The target is the ribonuclease P protein component from Hyphomicrobiales.

Target sequence: MNRLKKRAEFLKVARGARTPRRGFLLQSMPRGPEADGAARFGYTVTKKIGNSVERNRIRRRLREAVRLHGAAVAAEGIDHVLIGRRAALTVPFADLVNDLLSALRAARKAHDPRRRTDAATESARESERRPDV

Starting binder: PRIFEIDGLRIIVENRRMLIEMPKPTIIILIDVDEDGEVPVYIIAEDEDLEDDVDVKAELNGDILDTIITFKDGRIITIRERIQ

All structures and changes in binding described here are computed predictions, not measurements.

E46→P/D47→E, applied to the starting binder, yields a looser predicted binder. In this binder loop, E46 only grazes target R7 and D47 has no lasting contact, yet the variant cannot be placed reliably on the target. Proline may restrict the backbone beside binder A45, which hydrogen bonds to target R7. The starting binder remains the template, the best design so far, on which substitutions are made.

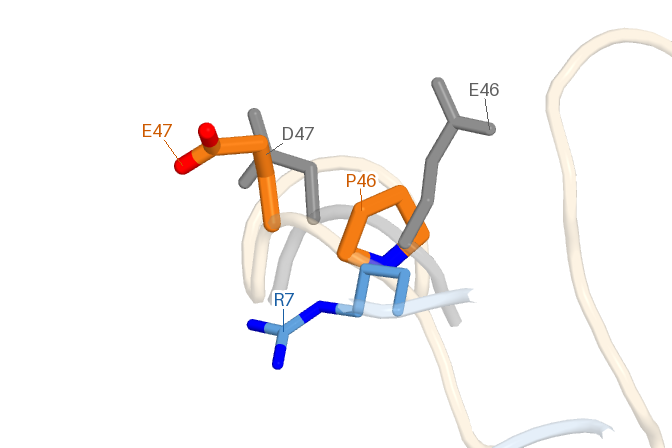
E46→P/D47→E near target R7, with old side chains in gray, new ones in orange and target residues in blue. Only one of the repeated predictions is pictured each time, with dashes for its possible hydrogen bonds; the text counts only contacts that most of the models share.

Owing to I44→Y/D49→L, the modelled complex weakens greatly. In the template, I44 on strand 5 rests against target I83, and D49 in the helix forms a salt bridge with target K47. The variant has no dependable pose. Tyrosine may crowd the first site, and leucine cannot pair with a charge at the second.

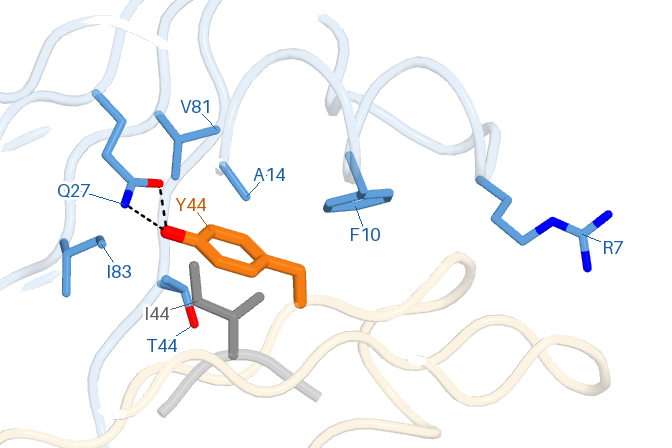
I44→Y among target R7, F10, A14 and I83.

If the binder is given R10→Y/E48→W, it is expected to bind worse. Binder R10, on strand 2, sits near the like charge of target R15, while E48 in the helix leans on target K47. Any relief from repulsion may be outweighed by trading an acid for a bulky ring beside that lysine, but the new arrangement is too uncertain to tell.

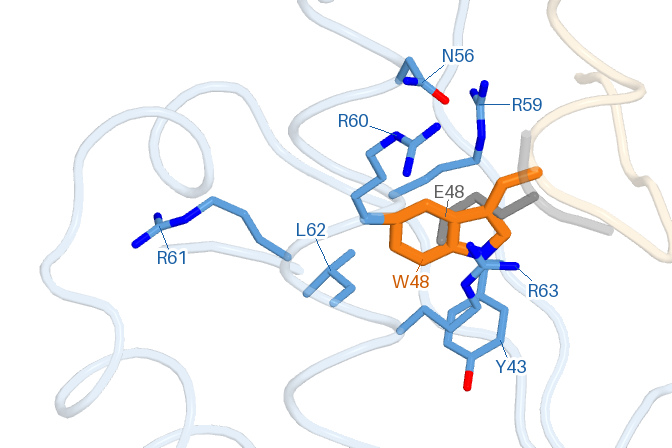
E48→W with target Y43, N56 and R59 to R63, the old binder overlaid on the new pose.

The predicted effect of Y42→D is that binding gets weaker. Binder Y42, on strand 5, lies against target L25, I83 and R85, and with aspartate no convincing pose emerges. A short, charged side chain probably cannot cover this largely nonpolar patch as a ring does.

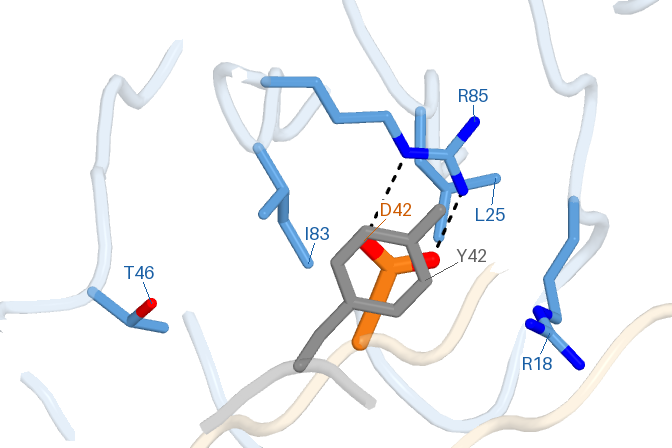
Y42→D beside target L25, I83 and R85.

The Y42→E/E48→W variant is computed to bind far less strongly than the template. It gives up both the ring over target L25, I83 and R85 and the acid beside target K47, and its placement becomes uncertain. Either loss could contribute.

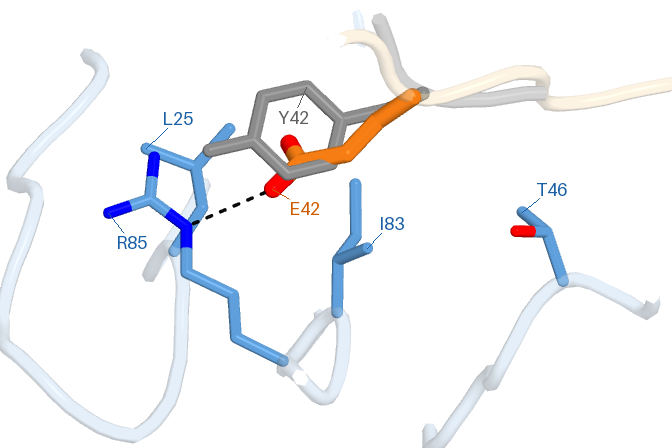
Y42→E with target L25, T46, I83 and R85.

Summed up briefly, the prediction for E21→A/E51→K is much worse. Binder E21, on strand 3, forms a salt bridge with target R15. Binder E51, in the helix, touches target T46 and K47 and hydrogen bonds to the K47 backbone. No reliable complex forms in the model, plausibly because removing two acids and adding a lysine suits this basic surface poorly.

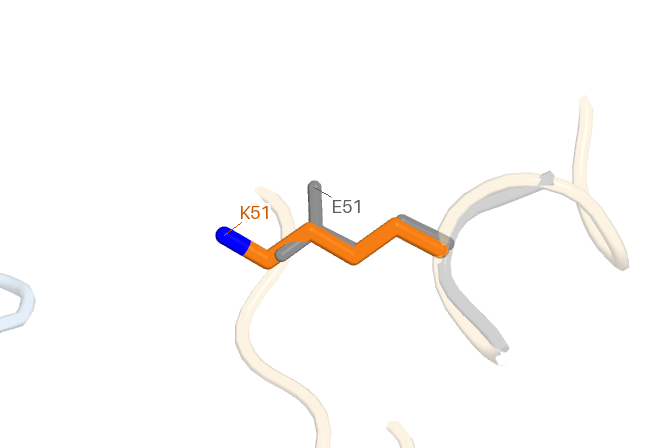
E51→K with the old binder overlaid on the new pose and no target residue near enough to draw.

I12→F/I44→Y, applied to the template, yields a looser binder in the model. Binder I12, on strand 2, has no persistent target contact, whereas I44 meets target I83. The pose is again unresolved. Both variants containing Y44 fare badly, which hints at limited room there, though neither tests it alone.

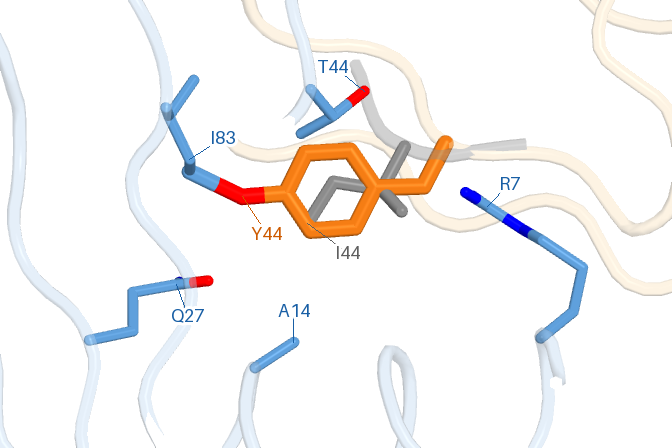
I44→Y with target R7, A14, Q27, T44 and I83.

Owing to L19→R/I43→L, the predicted complex strengthens. On strand 3, binder R19 lies against target R15 as the leucine did, although both arginines are positive. On strand 5, L43 keeps the packing and backbone hydrogen bond with target T46. Binder I44 gains contact with target A14, suggesting a small change in seating, but the contacts do not clearly explain the gain. Both substitutions enter the template.

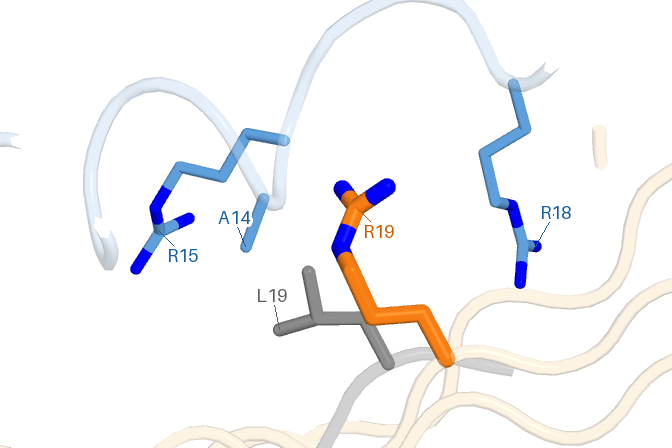
L19→R beside target A14, R15 and R18.

Given D34→N/D52→N, the binder is predicted to bind much worse. In the current template, D34 on strand 4 pairs with target R85, and D52 in the helix with target K47. Both salt bridges vanish: N34 only brushes its arginine, though N52 still rests on its lysine. Binder E51 gains a salt bridge with target R7 but loses its bond to the K47 backbone, and binder L43 and I44 lose their packing on target T46 and A14. Asparagine is close to aspartate in size, so charge is probably what matters.

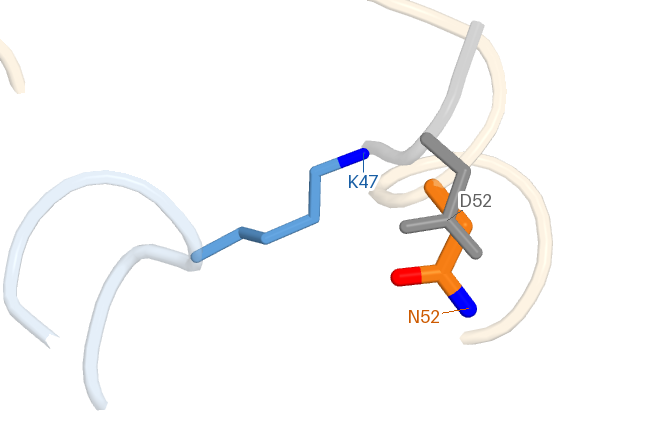
D52→N next to target K47.

The expected effect of R17→M/L30→Y is that binding gets much weaker. Binder R17 on strand 3 and L30 on strand 4 both press on target R18, and R17 also hydrogen bonds to its backbone. The variant finds no trustworthy pose. Tyrosine may be too large at position 30, but its effect cannot be separated from the methionine's.

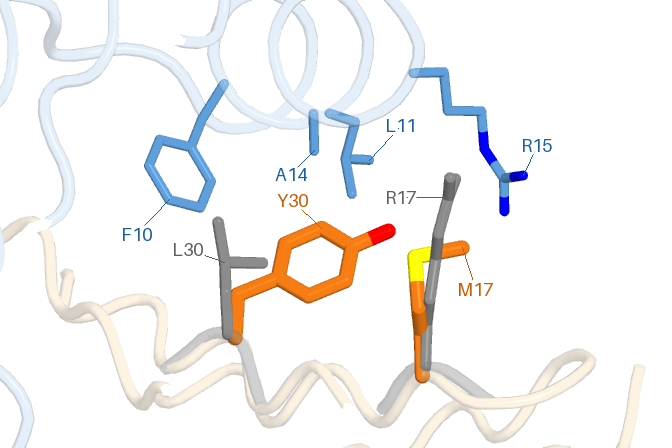
R17→M/L30→Y with target F10, L11, A14 and R15, the old binder overlaid on the new pose.

The E51→T/K57→Q variant is modelled as binding far less strongly than the template. Binder E51 lies along target K47 and bonds to its backbone, while binder K57, on strand 6, hardly reaches target K48. The new contacts are uncertain, but threonine may be too short to replace the glutamate.

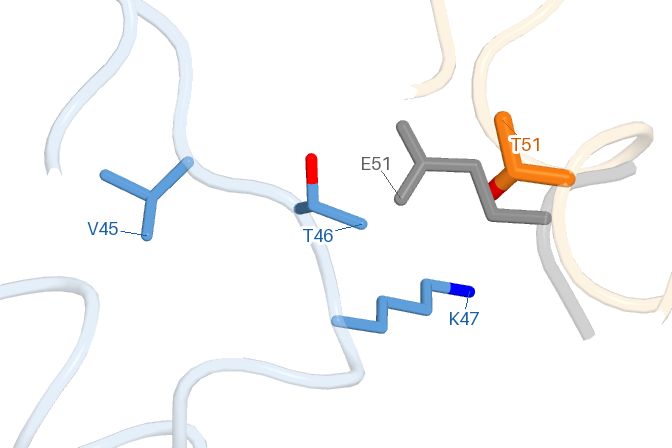
E51→T near target V45, T46 and K47.

In a word, the prediction for Y42→D on the updated template is worse. Binder D42 still touches target L25 and I83, and both it and binder D32 form salt bridges with target R85. However, binder L43 loses its backbone bond and packing with target T46, and I44 leaves target A14. New charge pairs apparently cannot compensate for a poorly seated strand.

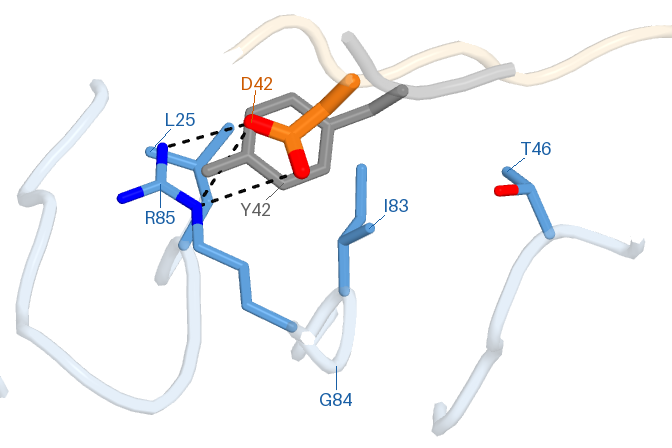
Y42→D among target L25, T46, I83, G84 and R85.

Applying Y42→R/E48→D yields a far looser predicted binder. In the template, Y42 covers target L25, I83 and R85, and E48 now forms a salt bridge with target R7. The variant's position is unclear. Arginine may be repelled by target R85, and the shorter acid may fall short of R7.

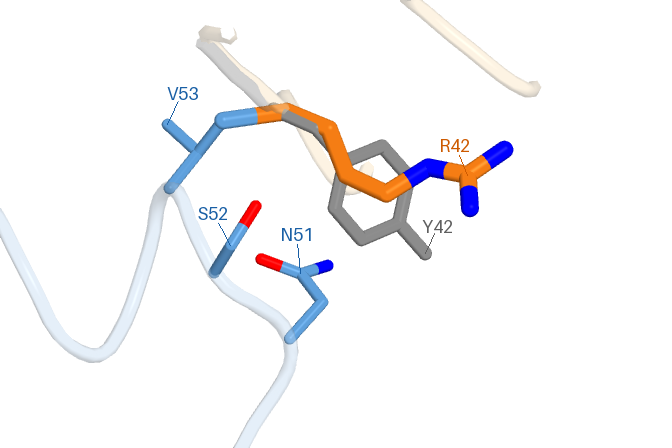
Y42→R with target N51, S52 and V53, the old binder overlaid on the new pose.

Owing to Y42→F/E51→D, the computed complex weakens. Binder F42 retains the tyrosine's packing against target L25, I83 and R85. D51 loses the glutamate's hold on target K47 and merely skims target R7, while binder L43 disengages from target T46. The shorter acid is a plausible cause, although the missing hydroxyl could also matter.

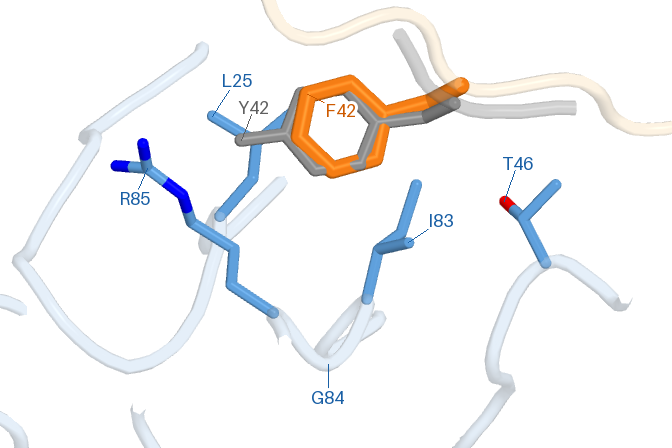
Y42→F beside target L25, T46, I83 and R85.

If the binder is given Y42→I/A45→E, it is expected to bind much worse. Both positions are on strand 5, where the template's Y42 meets target L25, I83 and R85 and A45 makes a backbone hydrogen bond to target R7. The variant cannot be placed with confidence. Isoleucine may cover too little of the patch, or glutamate may not fit where alanine does.

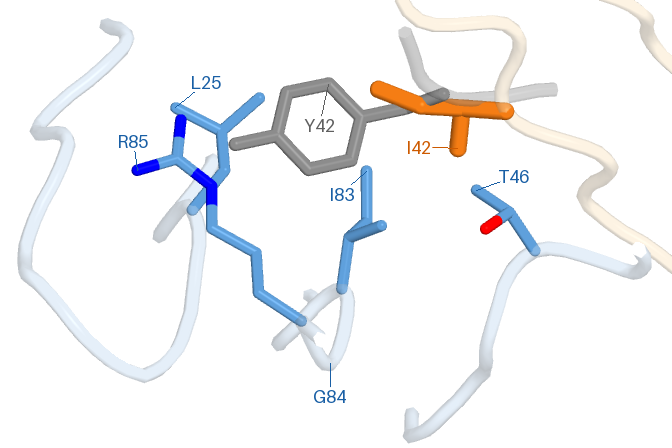
Y42→I with target L25, T46, I83 and R85.

The predicted effect of E5→Y/P40→F is that binding gets stronger. Binder position 5, on strand 1, has no consistent target contact with either side chain. On strand 5, P40 scarcely reaches target R85, whereas F40 lies against it. Binder Y42 loses its packing with R85, and D52 its packing with target K47. A ring suits arginine's flat guanidinium group, so F40 is the likelier contributor, though it is not tested alone. Both substitutions join the template.

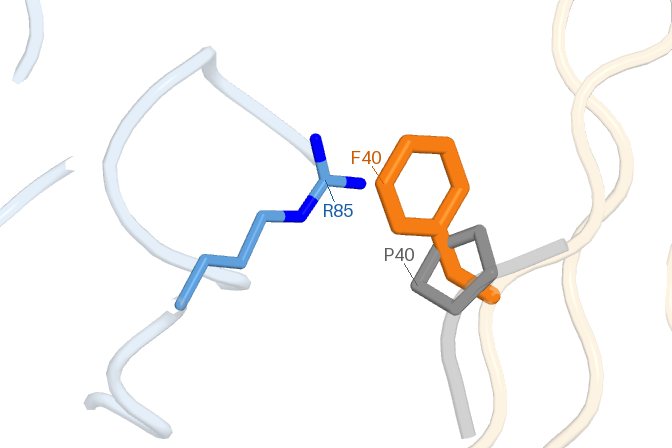
P40→F beside target R85.

The R17→W variant is computed to bind more strongly than the template. Binder W17 stays against target R18, giving up the backbone hydrogen bond but removing a close pair of positive charges. Binder Y42 regains contact with target R85, while I44 parts from target A14. Replacing repulsion with a broad aromatic face probably outweighs the lost bond. W17 is carried forward.

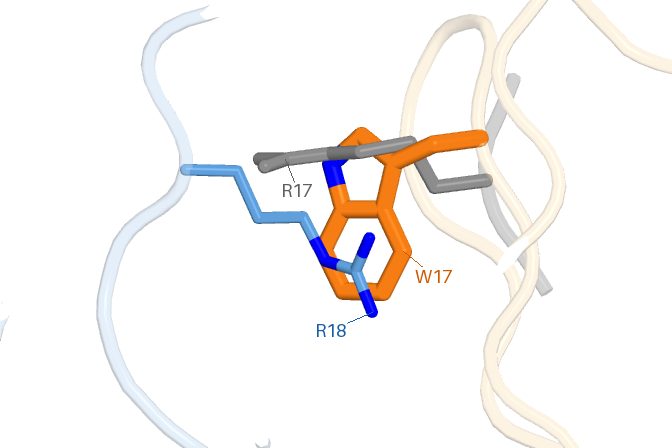
R17→W beside target R18.

In a word, the prediction for F40→P/I44→L is worse. Proline again only grazes target R85. The template's I44 touches target F10, L11 and I83, but L44 keeps only L11. Binder E51 gains a salt bridge with target R7, which seemingly does not offset the packing lost at the two sites. The template stays unchanged.

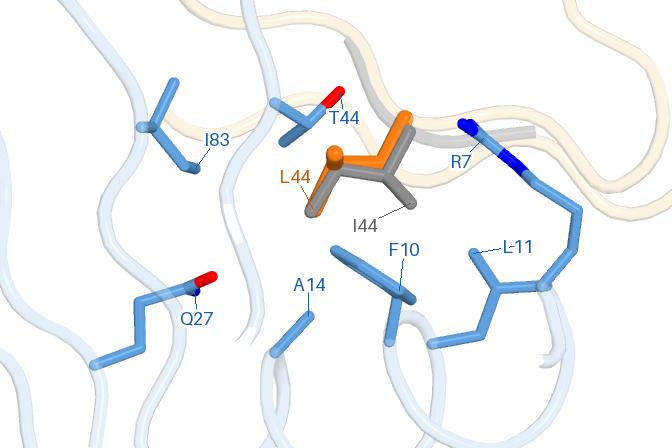
I44→L among target F10, L11, A14 and I83.

The best design carries E5→Y/R17→W/L19→R/P40→F/I43→L. It is predicted to bind far better than the starting binder, with a confidently modelled interface.

Final binder: PRIFYIDGLRIIVENRWMRIEMPKPTIIILIDVDEDGEVFVYLIAEDEDLEDDVDVKAELNGDILDTIITFKDGRIITIRERIQ

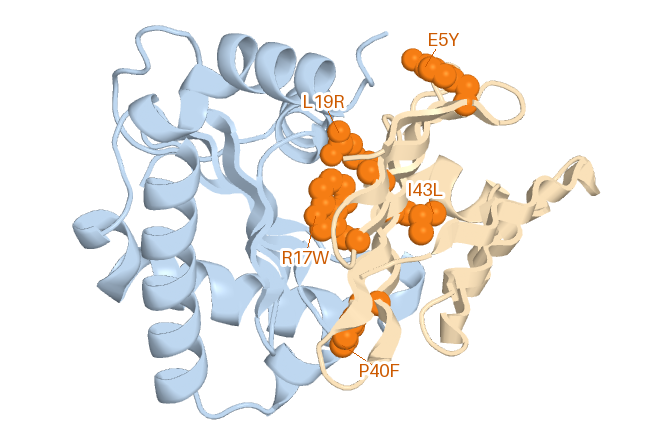
The final complex, with the target in pale blue, the binder in pale orange and the side chains that differ from the start as orange spheres.

Against this target, the predictions favor a well-seated strand 5, with backbone hydrogen bonds from binder L43 to target T46 and from binder A45 to target R7. Along that strand they favor phenylalanine at 40 against target R85, tyrosine at 42 over target L25, I83 and R85, and isoleucine at 44 against target F10, L11 and I83. Elsewhere, tryptophan suits position 17 better than arginine, joining binder L30 against target R18, while binder T26 and I28 cover target L11.

Around this packing, the predictions favor acids facing the target's basic residues: binder E21 with target R15, D32 with R18, E51 and D52 with K47, and D55 with K48. They disfavor aspartate at 42. Although seen only in paired substitutions, other things to avoid are glutamate, arginine or isoleucine at 42, tyrosine or leucine at 44, tryptophan at 48, a shorter or positive side chain at 51, and neutralizing D34 and D52 together.